User: The target is an acyl carrier protein from Streptosporangiales, and the binder is a nanobody.

Target: MSGAQPDGVTVDAVVAVIRRHLAELLVMEPDEIDPDLPLTAYGLDSQSAVSLVAVLEDWSGAPIDAAIVFDRPSVAELAEAAVAAVQGRPAT

Starting nanobody: QVKLQQSGGGLVQPGGSLRLSCAASESISRISTMGWYRQAPGNQRELVATIFVGDRLKYADSVKGRFTISRDNAKNTVYLQMNNLEPGDTAVYYCNLIPFRGSHDEDEYWGQGTQVTVSS

Here is the predicted structure of the unmutated complex.
């Protein structure tokens, strides 16, 4: 399963949001963050990872299950979860 | 596949210094996490120091200001400089390497252990 999302919310777009947030938190450049590495590779503890999920919820307007943090996700995997949450959100 | 060879331990007087080395059999890169752990008799293994991807450092509170972790990628080696050693630093020290290849890379490698004894 590959390719860009048709709705303009893509995994790549969410990866960019996550990279910017992590770059600020870790005092790094966004380009230094490899989206295929787990967050724990950068030393991000689970408390900070849960806070990142909250940032993504605020940005996207969709709830994201913070329990994903305990699966040691990569940036890309977290982005995929965020896209899935946005696309699966019921109409209200 | 990666072997970690440790050296540099031994017996030292309180207040003394030791430098531990841990050489990897393959190239280590900036996309790997390396660290030092220690285990004293009757205790659980505890983190001493870690270098994360991006060269961020973490130290156990008990060693801050006394121990310094560093690495030399050209030599595939991580070091632990231990200064002002105390009897409570007596333990077997283990180096650890996690070479990241993807989001779920669980390849974790440990060195054989190096005894450090701080005794007068």
């Amino acid at each position: 399963m590959s390719g860009a999302q048709p709705d303009g919310v893509t995994v790549d777009a969410v990866v960019a949001v996550i990279r910017r947030h992590l770059a600020e938190l870790l005092v790094m450049e966004p380009d230094e963050i490899d989206p295929d590495l787990p967050l724990t590779a950068y030393g991000l503890d689970s408390q900070s990872a849960v806070s990142l999920v909250a940032v993504l919820e605020d940005w996207s307007g969709a709830p994201i299950d913070a329990a994903i943090v305990f699966d040691r996700p990569s940036v890309a995997e977290l982005a995929e979860a965020a896209v899935a949450a946005v696309q699966g959100r019921p109409a209200t | 596949q990666v072997k970690l060879q440790q050296s540099g331990g031994g017996l030292v007087q309180p207040g003394g210094s030791l430098r531990l080395s841990c050489a990897a059999s393959e190239s280590i890169s900036r996309i790997s996490t390396m660290g030092w752990y220690r285990q004293a008799p009757g205790n659980q293994r505890e983190l001493v120091a870690t270098i994360f991807v991006g060269d961020r450092l973490k130290y156990a509170d008990s060693v801050k200001g006394r121990f310094t972790i560093s690495r030399d990628n050209a030599k595939n080696t991580v070091y632990l400089q231990m200064n002002n050693l105390e009897p409570g630093d007596t333990a077997v020290y283990y180096c650890n390497l996690i070479p990241f290849r993807g989001s779920h890379d669980e390849d974790e490698y440990w060195g054989q252990g190096t005894q450090v004894t701080v005794s007068s």

What is the site like?

Expert: It spans helices and loops, mixing nonpolar and charged residues. All structures and binding effects here are computational predictions, not measurements. Numbering is sequential along each chain, without an antibody scheme.

User: Is the nanobody change G54A/H104K neutral for binding?

Expert: No, it's predicted to be detrimental. Neither the start nor this CDR2 and CDR3 variant docks convincingly, so contacts can't say why.

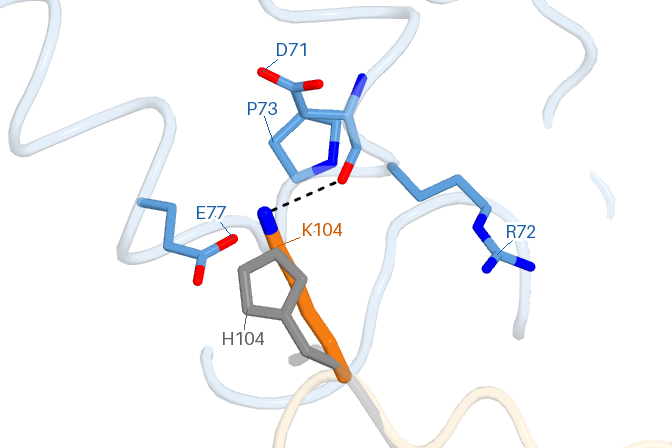
H104K is shown with target Asp71, Arg72 and Glu77, with the old side chain gray, the new one orange and target residues blue. Each close-up shows one of several predicted models, with close polar atoms joined by dashes; the text goes by what most predictions agree on, which may be fewer bonds.

User: Is the V53L/G102R/E106I variant a stronger binder?

Expert: No, it's predicted to be weaker. These mutations in the same loops still leave no reliable interface to interpret.

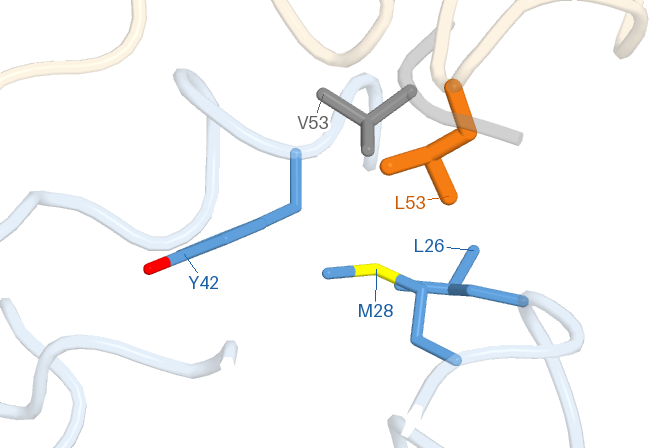
V53L is shown with target Leu26, Met28 and Tyr42, the old binder overlaid on the new pose.

User: What is the expected affinity change for V53D/R56H/F100V?

Expert: A predicted decrease, with the placement again uncertain. The start remains the parent sequence, the best design so far.

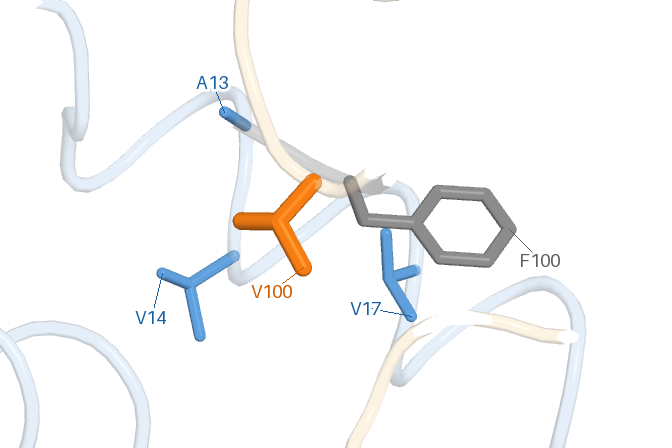
F100V is shown with target Ala13, Val14 and Val17, the old binder overlaid on the new pose.

User: Does R56K/F100Y/R101Y/H104R strengthen or weaken the complex?

Expert: It strengthens the modelled complex and becomes the parent sequence. A credible pose appears: in CDR3, Tyr100 rests on target Leu37, Pro38 and Ala41, while Arg104 forms a salt bridge with target Glu77 and a hydrogen bond to target Asp71's backbone. CDR2's Lys56 hydrogen-bonds to target Gly43's backbone, and binder Tyr101 makes no lasting contact. Nonpolar burial and charge pairing plausibly help, though no mutation is isolated.

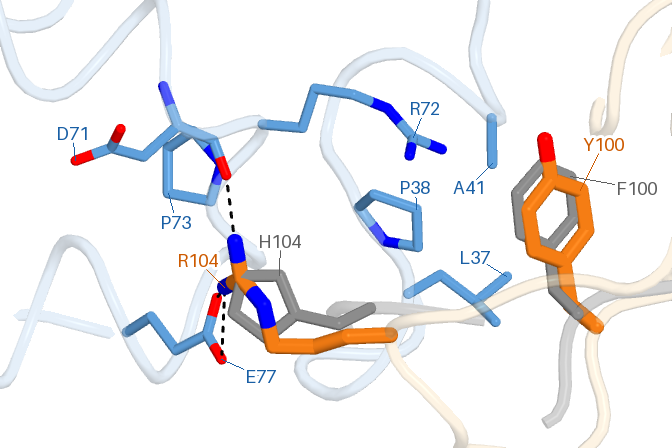
F100Y/H104R is shown with target Leu37, Pro38, Ala41, Asp71 and Glu77.

User: Is binding gained or reduced with T33V/G102A?

Expert: Sharply reduced, in the prediction, and the pose becomes unreliable. CDR1's Thr33 only grazes target Ala41, and CDR3's Gly102 has no steady partner, so contacts don't explain it.

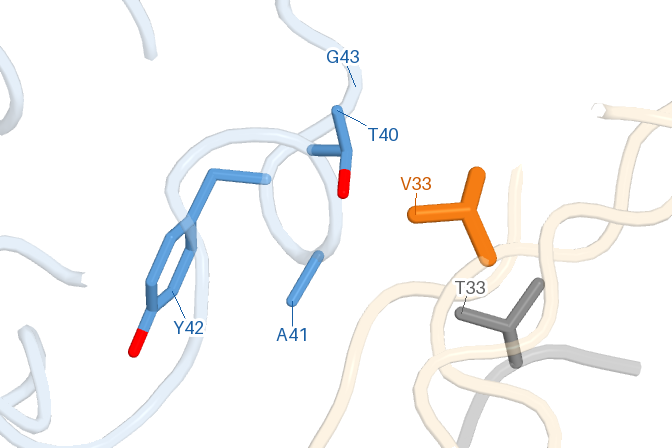
T33V is shown with target Thr40 through Gly43.

User: Is F52Y/P99N/S103A a neutral change?

Expert: No, it's predicted to be beneficial, and all three carry forward. CDR2's Tyr52 covers target Ala41, Tyr42 and Gly43, as phenylalanine does. In CDR3, Asn99, like proline, has no steady partner, and Ala103 newly brushes target Asp36. Binder Lys56 loses its hydrogen bond, but Arg104 adds a salt bridge to target Asp71, which may contribute.

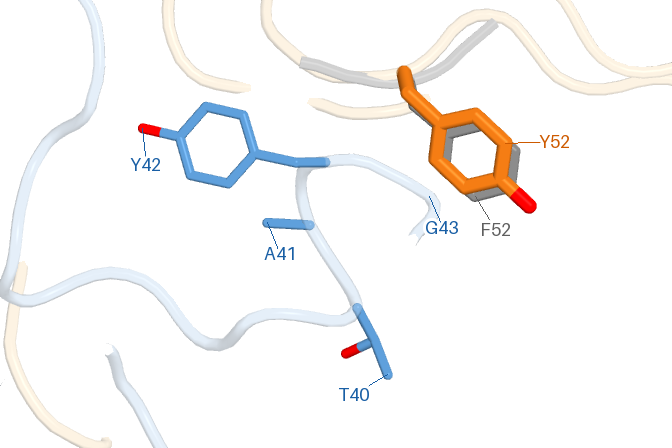
F52Y is shown with target Thr40 through Gly43.

User: Does Y52M/E106K make a stronger binder?

Expert: No, predicted binding is far weaker, with no dependable pose. The binder gives up Tyr52's ring and Glu106's salt bridge to target Arg72. Lysine would presumably repel that arginine.

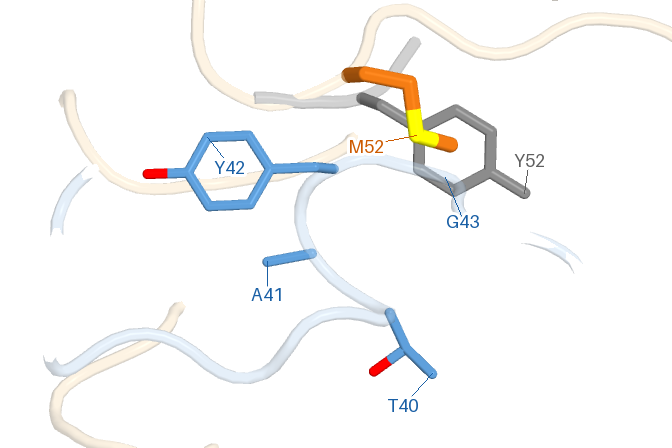
Y52M is shown with target Thr40 through Gly43.

User: How is affinity expected to change with V53M/Y100V?

Expert: A large drop is predicted, and docking turns uncertain. In the parent sequence, Val53 nestles against target Leu37, Ala41 and Tyr42, with a backbone-to-backbone hydrogen bond to Ala41. Methionine may be too long there, but the binder also loses Tyr100's ring.

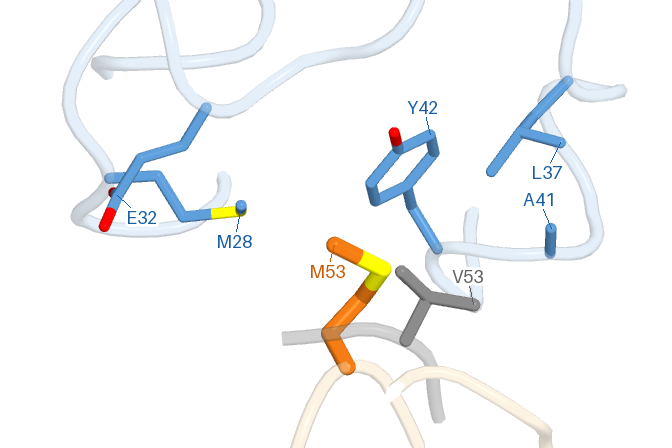
V53M is shown with target Leu37, Ala41 and Tyr42, the variant overlaid on the earlier pose.

User: Does Y52N/R104N strengthen or weaken the complex?

Expert: It greatly weakens the modelled complex. Binder Asn52 keeps target Tyr42 and Gly43 but loses Ala41. Binder Asn104 merely grazes target Glu77, without arginine's salt bridges or its hydrogen bonds to the backbone of target Asp71 and Arg72. A short, neutral side chain probably suits this acidic patch poorly. New contact between binder Lys56 and target Met28 doesn't compensate.

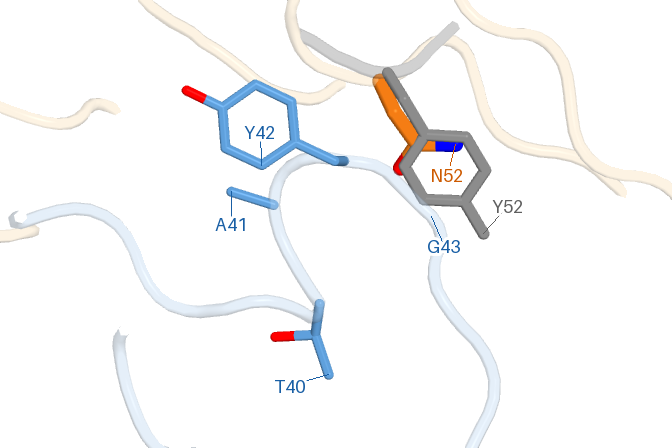
Y52N is shown with target Thr40 through Gly43.

User: Is binding gained or reduced with I31N/Y52M?

Expert: Neither; predicted binding is about the same, so the parent sequence stays. CDR1's Asn31 meets target Leu37, as isoleucine does, and binder Met52 keeps target Tyr42 and Gly43 while losing Ala41. This tolerance of methionine suggests E106K is the costlier mutation in Y52M/E106K.

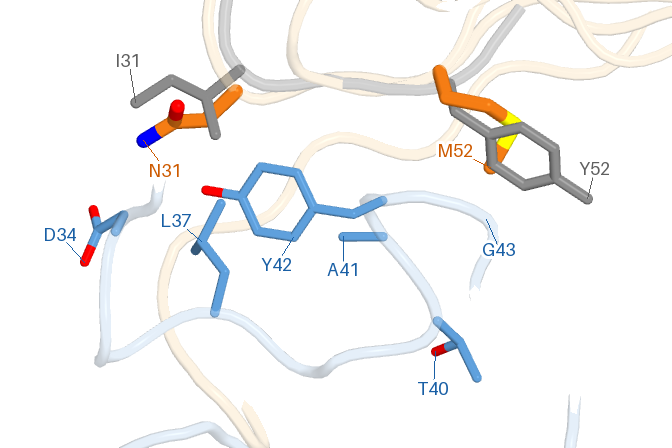
I31N/Y52M is shown with target Asp34, Leu37 and Thr40 through Gly43.

User: Is I31H/T33V neutral for binding?

Expert: No, it's computed to be beneficial, and both join the parent sequence. Binder His31 and Val33 keep their predecessors' partners, target Leu37 and Ala41 respectively, so contacts don't explain the gain. T33V also appears in a losing round, so its companions seem to matter.

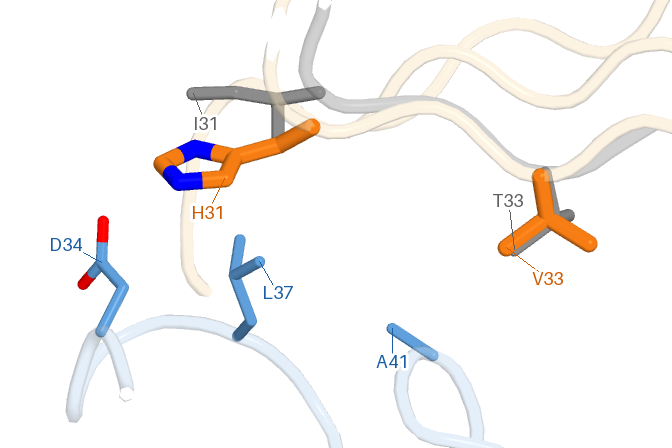
I31H/T33V is shown with target Asp34, Leu37 and Ala41.

User: Is the Y100V/G102A variant a stronger binder?

Expert: Yes, it's predicted to be stronger, and both are kept. Binder Val100 contacts target Leu37, Pro38 and Ala41, whereas the parent sequence's tyrosine reaches just the latter two. Binder Ala102, like glycine, only skims the surface, but Ala103 settles onto target Pro38, and binder Lys56 onto target Gly43. The loops may seat more closely. Both mutations appear in earlier losses, so any benefit probably depends on context.

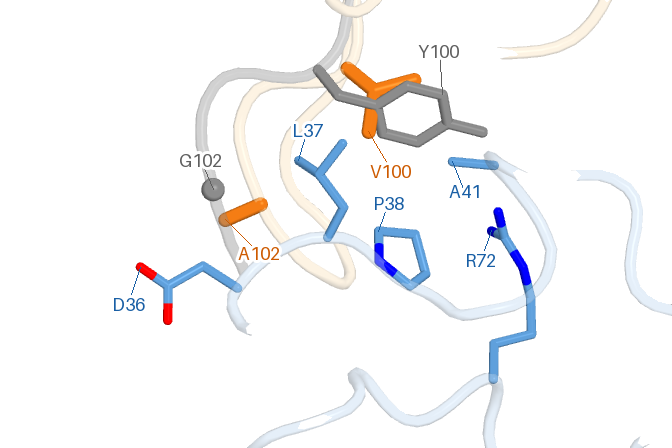
Y100V/G102A is shown with target Asp36, Leu37, Pro38 and Ala41.

User: What affinity change is expected for H31L/V33D/Y52W?

Expert: A steep predicted decrease, with no trustworthy pose. Binder His31, lying against target Asp34 and Leu37, is replaced. Aspartate brings charge toward the target's nonpolar Ala41, and tryptophan may crowd the surface that binder Tyr52 covers. Any could be responsible.

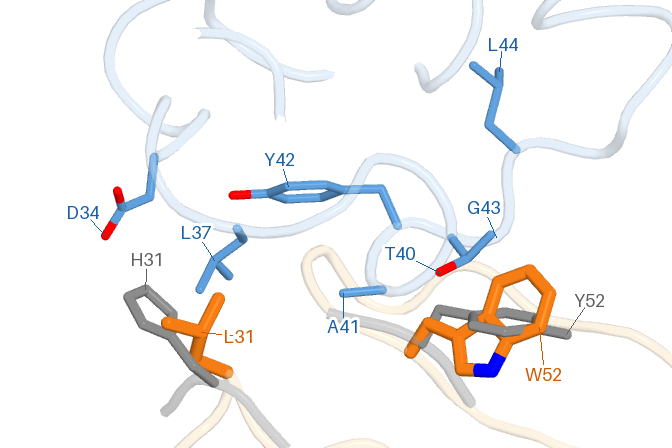
H31L/Y52W is shown with target Asp34, Leu37 and Tyr42, the variant overlaid on the earlier pose.

User: Does Y52K/R104G strengthen or weaken the complex?

Expert: It's predicted to weaken it severely, leaving the placement unresolved. Lysine puts charge where the binder's ring packs, and glycine cannot replace arginine's salt bridge to target Glu77. Both plausibly hurt.

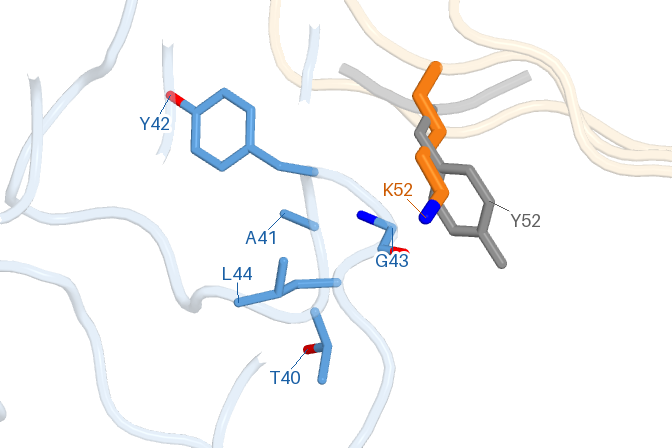
Y52K is shown with target Thr40 through Leu44, the variant overlaid on the earlier pose.

User: Is binding gained or reduced with Y52D/K56Q?

Expert: Heavily reduced in the model, with no clear pose. Binder Tyr52 and Lys56 both lean on target Gly43. Burying aspartate there is probably costly, though glutamine's share can't be separated.

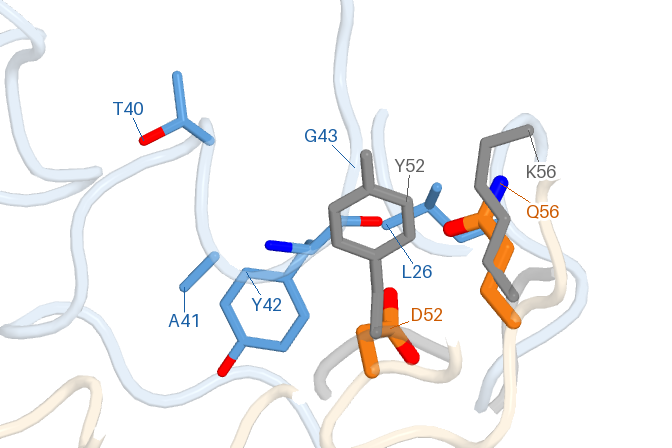
Y52D/K56Q is shown with target Leu26, Tyr42 and Gly43, the variant overlaid on the earlier pose.

User: Is Y52L/V100Y a neutral change?

Expert: No, it's predicted to be strongly detrimental. Binder Tyr100 keeps valine's partners, but Leu52 loses target Ala41, and binder Lys56 leaves target Gly43. The methionine in I31N/Y52M also loses target Ala41, so that alone is an unlikely explanation.

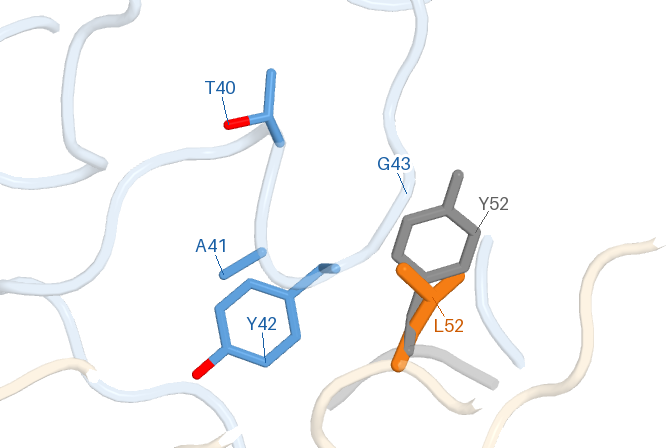
Y52L is shown with target Thr40 through Gly43.

User: What is the expected affinity change for V33I/R104L/E106K?

Expert: A large predicted decrease, without a credible pose. Isoleucine adds bulk beside target Ala41, but the likelier problem is removing CDR3's salt bridges to target Glu77 and Arg72.

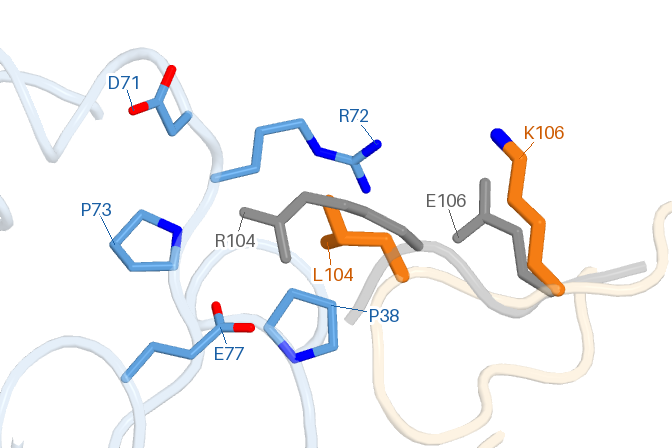
R104L/E106K is shown with target Asp71, Arg72 and Glu77.

User: Which design is best overall?

Expert: The one from the Y100V/G102A round, carrying I31H/T33V/F52Y/R56K/P99N/F100V/R101Y/G102A/S103A/H104R relative to the start. Its predicted binding is far better than the start's, with moderate confidence in the interface.

Final nanobody: QVKLQQSGGGLVQPGGSLRLSCAASESISRHSVMGWYRQAPGNQRELVATIYVGDKLKYADSVKGRFTISRDNAKNTVYLQMNNLEPGDTAVYYCNLINVYAARDEDEYWGQGTQVTVSS

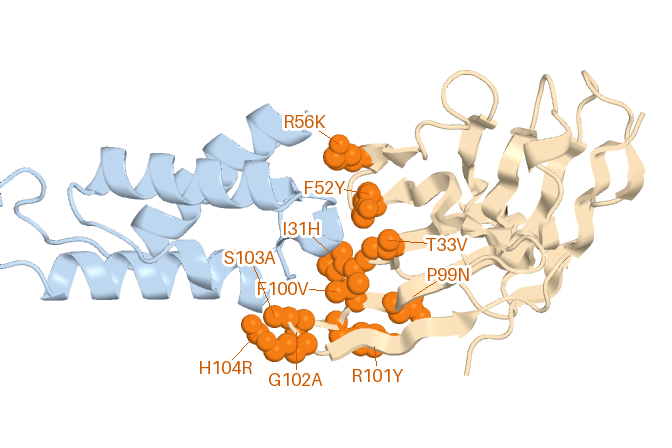
The final complex is shown with the target pale blue, the binder pale orange and side chains differing from the start as orange spheres.

User: What does this target want from a binder?

Expert: The predictions favor covering the target's Leu37, Pro38, Ala41 and Tyr42 patch with compact nonpolar side chains, here binder Val33, Val53, Val100 and Ala103. Beside them, binder Tyr52 spans target Ala41 to Gly43, binder His31 meets target Asp34 and Leu37, and binder Lys56 touches target Gly43. Backbone hydrogen bonds join binder Val53 to target Ala41 and binder Ala103 to target Asp36.

They also favor complementary charges in CDR3: Arg104 for target Glu77, and Glu106 for target Arg72. Although the evidence comes from combined mutations, it argues against removing or reversing these charges, or putting charge at binder positions 33 and 52. At 52, tyrosine is the safest choice: methionine is tolerated in one pairing, while variants with asparagine, leucine or tryptophan are predicted to bind far worse.